# Side-chain swaps in a nanobody against a Streptomyces calmodulin-binding protein

The target is a calmodulin-binding protein from an unclassified Streptomyces, possibly a single domain of it.

Target sequence: MWVSIGTLALTMGQSGQAGAVGDAAYFNMRDITGHNLVIEITRPEVIKEAGDIVRSGEPKVVIGRIIKRAASYNPQWDFHYNPDTISLADAAIEVCDATIPYVEDHLDEVGGPFLPGLYGCPWTGRLTAEVTPR

Starting nanobody, numbered sequentially like the target: QVQLQESGGGLEQPGGSLRLSCATSGVSSDTFLMGWYRQAPGKQRELVATFLLGTYKKYADFVEGRFTISRDNAKNTVYLQMNGLRPEDTAVYYCHAFIFNEETFKFTSYWGQGTQVTVSS

The predicted pose of the binder on its target:
Amino acid sequence: MWVSIGTLALTMGQSGQAGAVGDAAYFNMRDITGHNLVIEITRPEVIKEAGDIVRSGEPKVVIGRIIKRAASYNPQWDFHYNPDTISLADAAIEVCDATIPYVEDHLDEVGGPFLPGLYGCPWTGRLTAEVTPR
Amino acid sequence: QVQLQESGGGLEQPGGSLRLSCATSGVSSDTFLMGWYRQAPGKQRELVATFLLGTYKKYADFVEGRFTISRDNAKNTVYLQMNGLRPEDTAVYYCHAFIFNEETFKFTSYWGQGTQVTVSS
Repeated sequence: MWVSIGTLALTMGQSGQAGAVGDAAYFNMRDITGHNLVIEITRPEVIKEAGDIVRSGEPKVVIGRIIKRAASYNPQWDFHYNPDTISLADAAIEVCDATIPYVEDHLDEVGGPFLPGLYGCPWTGRLTAEVTPR
Repeated sequence: QVQLQESGGGLEQPGGSLRLSCATSGVSSDTFLMGWYRQAPGKQRELVATFLLGTYKKYADFVEGRFTISRDNAKNTVYLQMNGLRPEDTAVYYCHAFIFNEETFKFTSYWGQGTQVTVSS
């Protein structure tokens, strides 16, 4: 009949809560080469910090893991930063530094000796504005 | 809890050698950065040598093959072997860890107290 012993519905009965939708925010990052890359951020605490940085102009470095695939909000680049991995740092971190066009031109090499672990932290990159993707 | 304790600094003559040690606790072997920075009076703190992701080694250009970073994971200790010392190497040397905290979702720098290296001319 309905002996649901093997179903995990008892634990999954708590999974019907609607998730947050539309929580992502988008920020422009401009580096010393004059190029721009949109950064999507999904974590609320990081979104708030990014907004504060844009208002203050504080020079924080974006750190995140690179995805070697274009995102719709970055149509000119063949990569984007994983939105779930974005953090903002005070410290100068030379070891994961690369400009936006340098990453593009060396994308095949990302995740090997160049940018190990797929981490990027463009030293000269600055969040300049919150944006609305097209 | 992260703790970093440097030792091994001192006074040397040009061409001499020193070995710096950093005793660590609360630092895993695959920490993002684990290594050494230095700061001379009136200058900004600068990278000397670091492990990246536990395995890759990176050295500042001024090292010019004179320094070697190493580690002993059984002793939780990171070393900087400094050979061919020059007066320009005079600085406070800091042990440094750059660690991702999954609770705060932030990278944080941790620093030791520093150990003075002085190379007389």

All structures here, and all verdicts on whether a swap helps, harms or preserves binding, are computed rather than measured.

## L52F

The first candidate, L52F in CDR2, ranks better than the starting nanobody and becomes the reference. Leucine lies against target V95 and P116. Phenylalanine keeps those partners and reaches target Y119, while the binder's F98 picks up target A91. A broad, flat ring plausibly covers this nonpolar patch more fully.

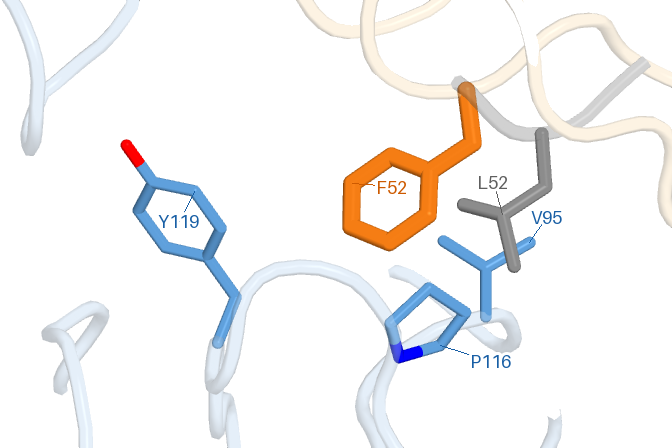
L52F beside target V95, P116 and Y119, with the old side chain gray, the new one orange and target residues blue. Throughout, dashed lines are the polar contacts of just the one model drawn; a bond that most other predictions lack is treated as absent in the text.

## L53Q and K58R

With L53Q and K58R in CDR2, the nanobody is far less likely to bind, by the model. In the reference, L53 touches target Y119, and K58 rests on target V95 and P116 while hydrogen bonding to the backbone of target P113. The candidate has no reliable placement. Glutamine adds polarity and arginine a bulkier charged tip, but their effects cannot be separated.

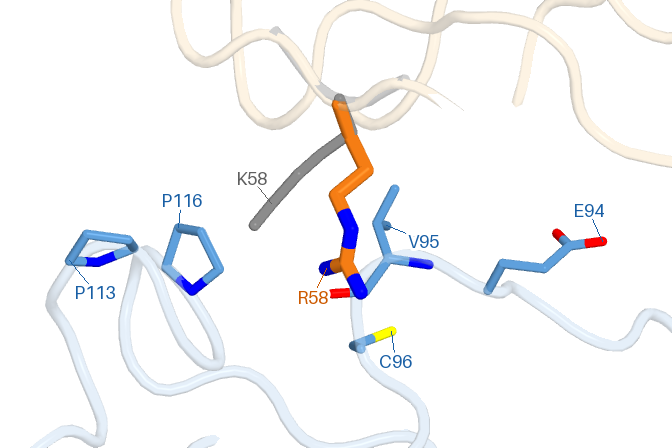
K58R, overlaid on the earlier design's pose, with target E94, V95, C96, P113 and P116.

## D30N and F52L

Combining D30N in CDR1 with F52L in CDR2 ranks far worse. Binder D30 has no lasting contact, whereas F52 covers target V95, P116 and Y119. The model cannot dock the candidate with confidence. Undoing the earlier gain probably costs something, though removing the charge at position 30 may also matter.

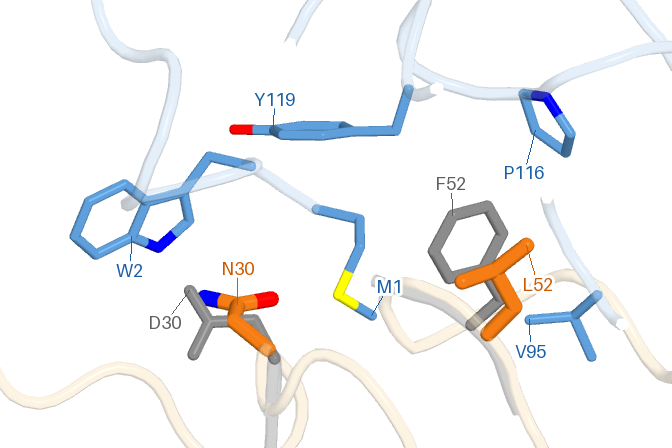
F52L and D30N with target M1, W2, V95, P116 and Y119.

## L53W

On its own, L53W in CDR2 is expected to reduce affinity sharply. Leucine sits against target Y119, and with tryptophan no dependable complex emerges. Both are hydrophobic, so the much larger indole may simply not fit.

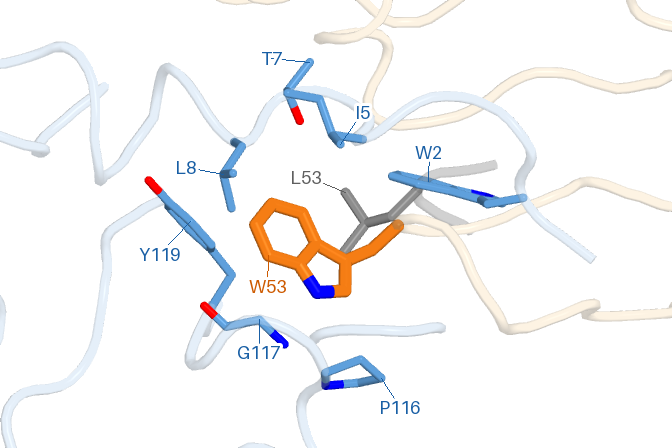
L53W with target W2, I5, T7, L8, P116, G117 and Y119.

## K57I and F107Y

The modelled interaction gets stronger with K57I in CDR2 and F107Y in CDR3, and both are carried forward. Binder position 57 makes no steady contact before or after. Tyrosine at 107 meets the same target strand residues as phenylalanine, I63 and S87. The contacts do not explain the gain, and neither swap can claim it alone.

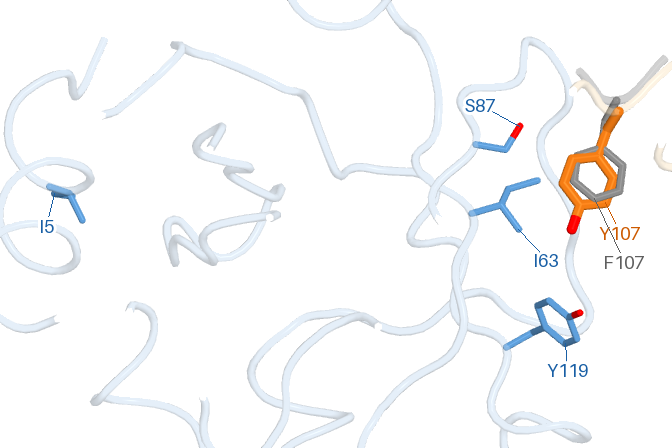
F107Y with target I5, I63, S87 and Y119.

## Y56L and Y107V

Pairing Y56L in CDR2 with Y107V in CDR3 ranks far below the reference. Binder Y56 lies on target P116, and Y107 on target I63 and S87. With both rings replaced by smaller aliphatic groups, the binding mode becomes uncertain. Lost contact surface at either site could be responsible.

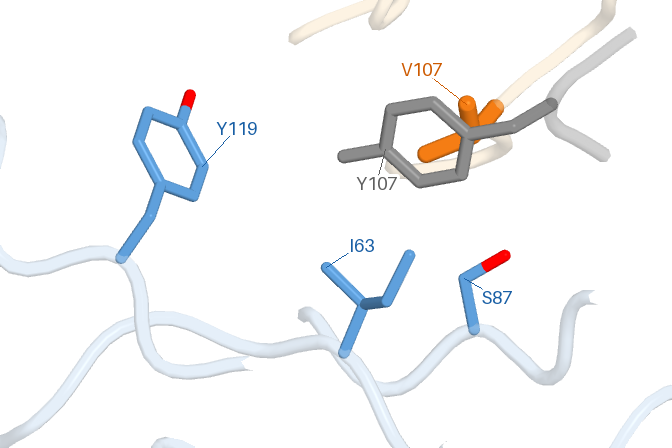
Y107V with target I63, S87 and Y119.

## F52Y and F105H

F52Y in CDR2 and F105H in CDR3 make the modelled interaction much weaker. Tyrosine at 52 keeps target V95 and P116 and hydrogen bonds to the latter's backbone, but loses target Y119.

Binder F105 spans target R43, T85, I86 and S87, with a backbone hydrogen bond to S87. Histidine instead touches target R43 and E45, hydrogen bonding to R43. Binder F98 also leaves target A91, and K106 loses its hydrogen bond to the target's L88 backbone. The new polar contacts apparently do not make up for a loosened CDR3.

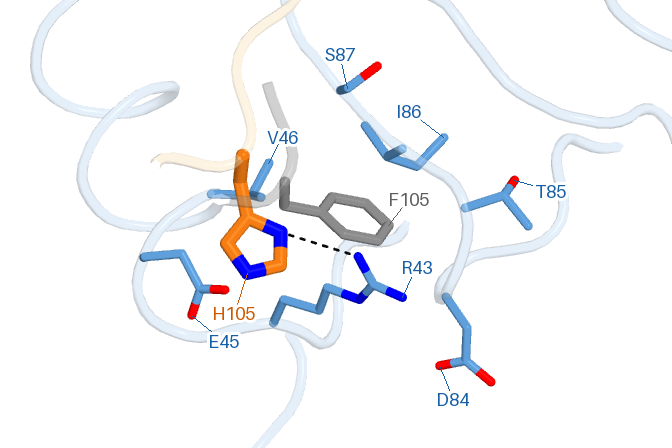
F105H with target R43, E45, V46 and D84 through S87.

## F98P

By the model, F98P in CDR3 makes binding far less likely. Phenylalanine fills a hydrophobic patch formed by target I63, A91 and I93, and the proline candidate finds no convincing position. Proline removes the ring and restricts the backbone, either of which could unsettle the loop.

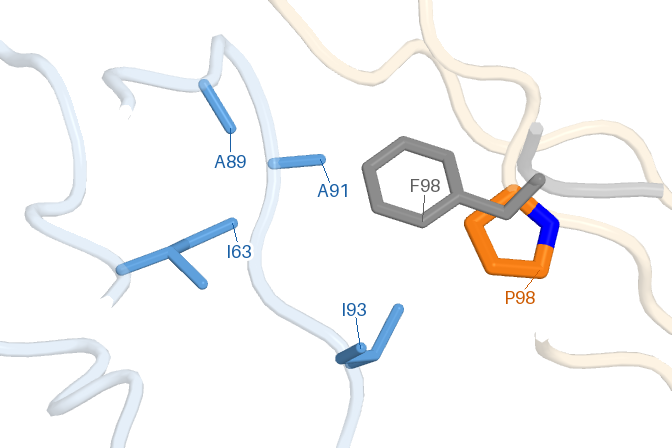
F98P with target I63, A89, A91 and I93.

## F32I and Y56L

The candidate with F32I in CDR1 and Y56L in CDR2 ranks far worse. In the reference, F32 contacts target C96 and Y119, and Y56 contacts target P116. After the swaps, no trustworthy arrangement is predicted. Y56L has now appeared in two poor candidates, which makes it suspect, but another ring was removed each time.

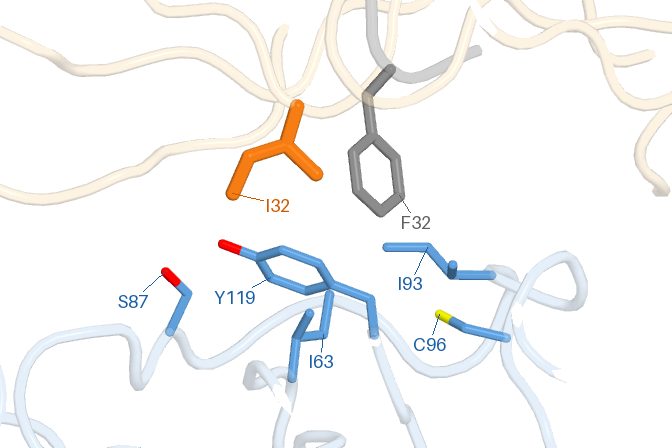
F32I with target I63, S87, I93, C96 and Y119.

## L53I and F105L

A large drop in affinity is expected from L53I in CDR2 with F105L in CDR3. Isoleucine keeps target Y119 and adds G117. Leucine at 105 touches only target E45, giving up phenylalanine's packing and its backbone bond to target S87.

Elsewhere, binder F32 gains target I63 and Y56 gains target G117, but F52 loses target Y119 and K106 its bond to target L88. The losses point toward position 105, although the pairing leaves that unproven.

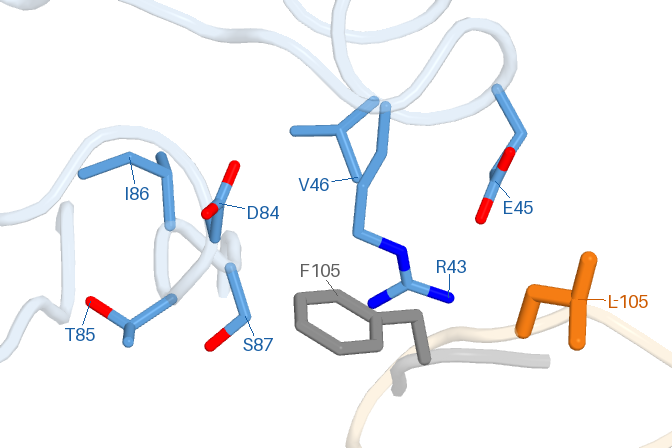
F105L with target R43, E45, V46 and D84 through S87.

## F52I and F105Y

Together, F52I in CDR2 and F105Y in CDR3 rank far worse. The two phenylalanines cover target V95, P116 and Y119 at one site and target R43 and T85 through S87 at the other. The candidate cannot be placed reliably. Isoleucine may cover too little, or tyrosine's hydroxyl may be hard to accommodate.

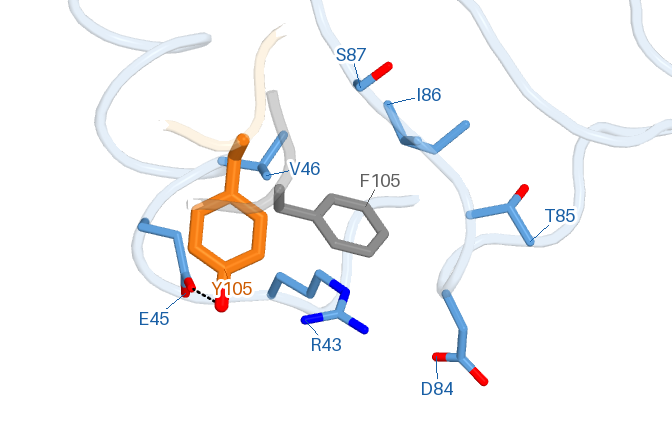
F105Y with target R43, E45, V46 and D84 through S87.

## Y56D and S109N

The modelled interaction weakens greatly with Y56D in CDR2 and S109N in CDR3. Binder Y56 rests on target P116, while S109 only grazes target A91. The resulting complex is too uncertain to read. Aspartate is the likelier cause, since a short, charged group poorly replaces an aromatic face against proline, but it is not tested alone.

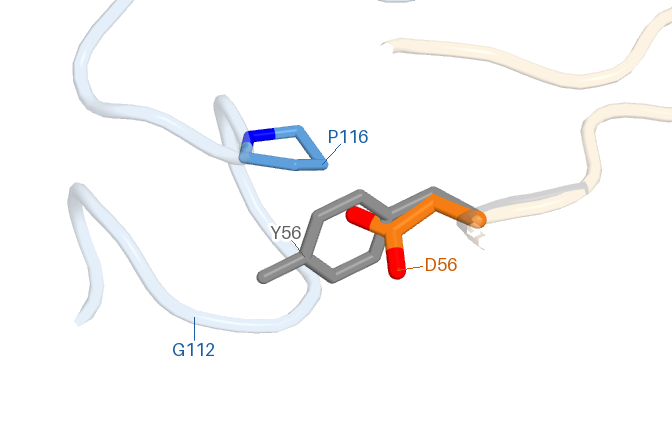
Y56D, overlaid on the earlier design's pose, with target G112 and P116.

## L33A and S109E

L33A in CDR1 and S109E in CDR3 are expected to enhance affinity, and this candidate becomes the reference. Leucine packs against target I93 and V95, whereas alanine just brushes I93. Glutamate makes fuller contact with target A91 than serine does.

Binder F32 and F52 now both reach target I93, although F52 leaves target Y119. Trimming position 33 may let these rings settle closer, but the credit belongs to the pair of swaps.

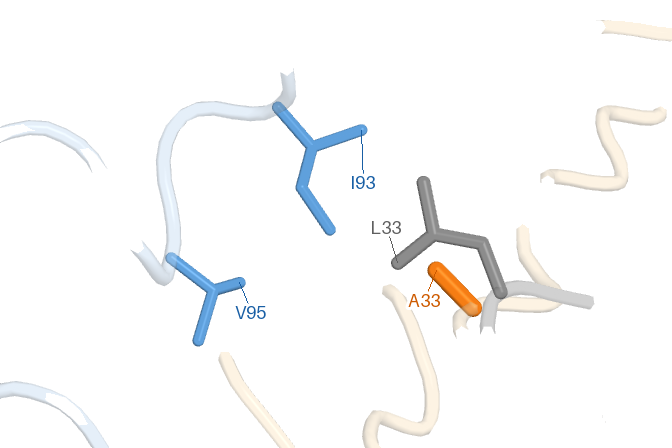
L33A with target I93 and V95.

## F98H

F98H in CDR3 ranks far worse. Phenylalanine now contacts target I63, A91, A92 and I93, and histidine yields no credible docking. Histidine keeps a ring and ordinary backbone freedom, so this result, alongside F98P, suggests that the patch needs a large nonpolar side chain.

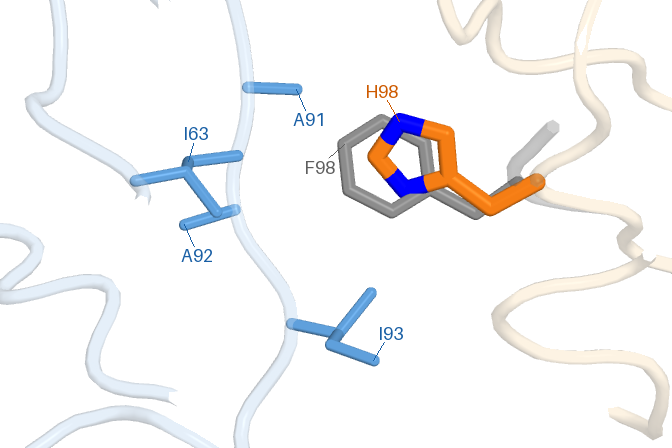
F98H, overlaid on the earlier design's pose, with target I63, A91, A92 and I93.

## Y107W

With Y107W in CDR3, the modelled interaction gets weaker. Tryptophan retains target I63, adds A89 and trades packing on S87 for a hydrogen bond to it. Nearby, binder F105 shifts toward target V46, losing T85, I86 and its backbone bond to S87. The larger ring seems to gain its contacts at a neighbor's expense.

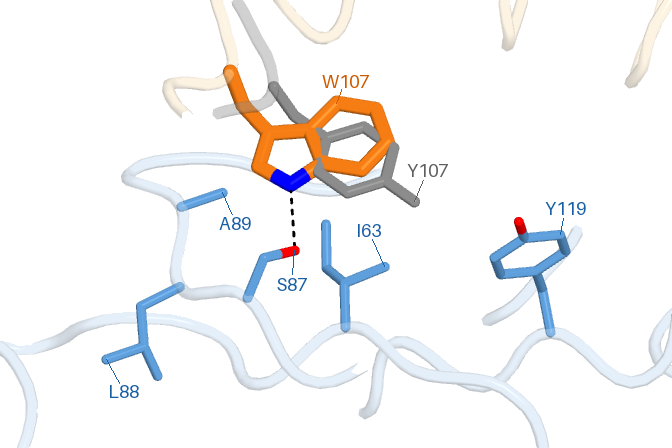
Y107W with target I63, S87, L88, A89 and Y119.

## F105D

The single swap F105D in CDR3 is predicted to reduce affinity greatly. Phenylalanine lies across target R43, T85, I86 and S87, while aspartate leaves the model without a settled complex. Although target R43 offers a positive charge, target E45 and D84 are also close. Lost ring surface and charge repulsion may both contribute.

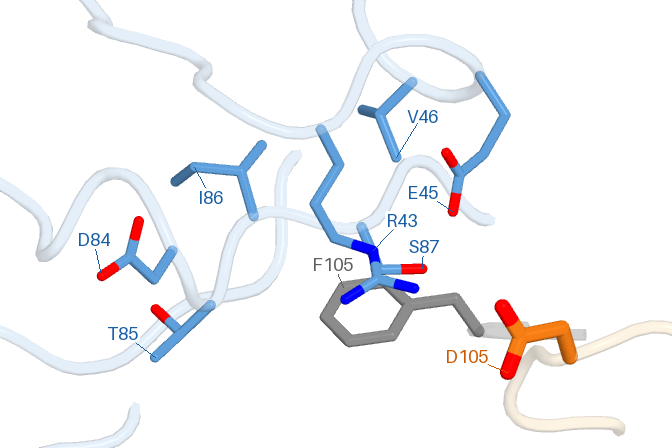
F105D, overlaid on the earlier design's pose, with target R43, E45, V46 and D84 through S87.

## K58H

K58H in CDR2 ranks better and is kept in the reference. Histidine touches target V95, just as lysine does at this stage. Binder F52 gains target C96, while F32 loses target I93. A compact, mostly neutral ring may suit the valine better, but these small shifts offer no clear explanation.

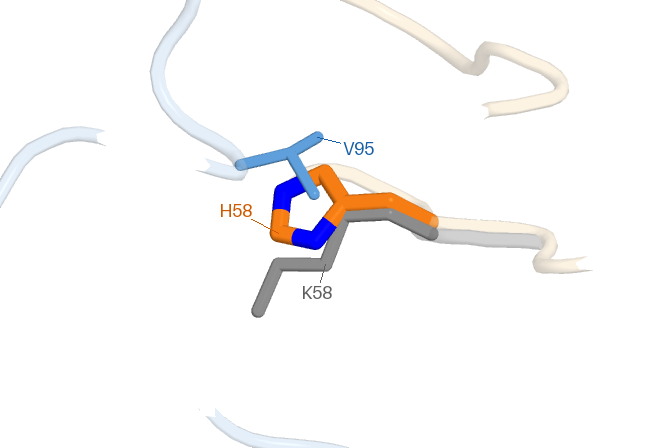
K58H with target V95.

## F32M

F32M in CDR1 leaves the nanobody less likely to bind, by the model. Methionine keeps target Y119 but loses C96. Binder A33 gains target I93, F98 loses target A92, and K106 is no longer close to the like-charged target K60. A flexible chain probably fills this space less well than a rigid ring.

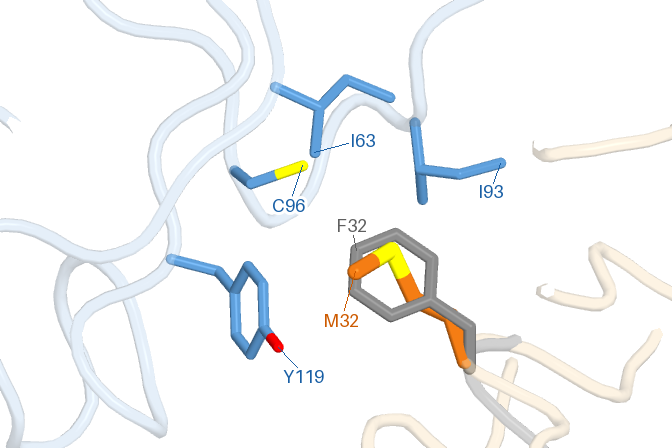
F32M with target I63, I93, C96 and Y119.

## The resulting design

The best design is the K58H candidate, which carries L33A, L52F, K57I, K58H, F107Y and S109E. It ranks far better than the start, and its interface is predicted with confidence.

Its sequence: QVQLQESGGGLEQPGGSLRLSCATSGVSSDTFAMGWYRQAPGKQRELVATFFLGTYIHYADFVEGRFTISRDNAKNTVYLQMNGLRPEDTAVYYCHAFIFNEETFKYTEYWGQGTQVTVSS

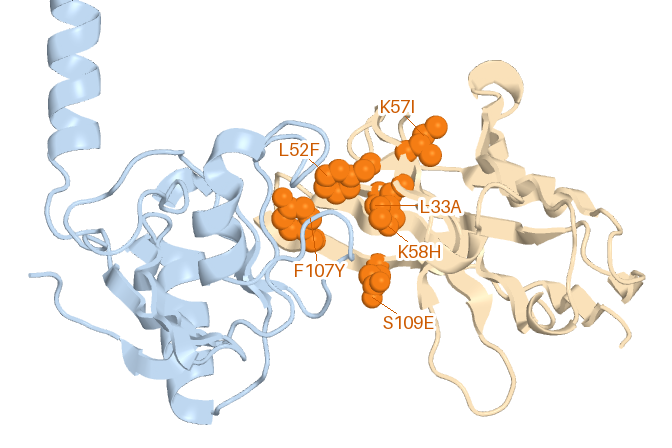
The whole complex, with the target pale blue, the binder pale orange and side chains that differ from the start as orange spheres.

## What this target wants from a binder

The predictions favor aromatic rings on the target's nonpolar patches. Binder F98 covers target I63 and A91 through I93, F32 meets target C96 and Y119, and F52 spans target V95, C96 and P116. Single swaps support phenylalanine at all three positions. Binder Y56 on target P116 also looks worth keeping, though it was only changed in pairs.

Along the target's T85 to L88 segment, the model prefers phenylalanine at binder position 105 and tyrosine over tryptophan at 107. Backbone hydrogen bonds from binder F105 to target S87 and from K106 to target L88 accompany this packing, and K106 forms a salt bridge with target E49. Framework residues, never varied here, also contribute: Y37 and L47 meet target E94.

Around this core, the favored choices are leucine at 53 and histidine at 58. Alanine at 33 with glutamate at 109, and isoleucine at 57 with tyrosine at 107, are supported only as pairs. The predictions argue against shrinking the core rings or making positions 98 and 105 polar or charged. They also disfavor tryptophan at 53 or 107, and new hydrogen bonds that come at the cost of existing packing.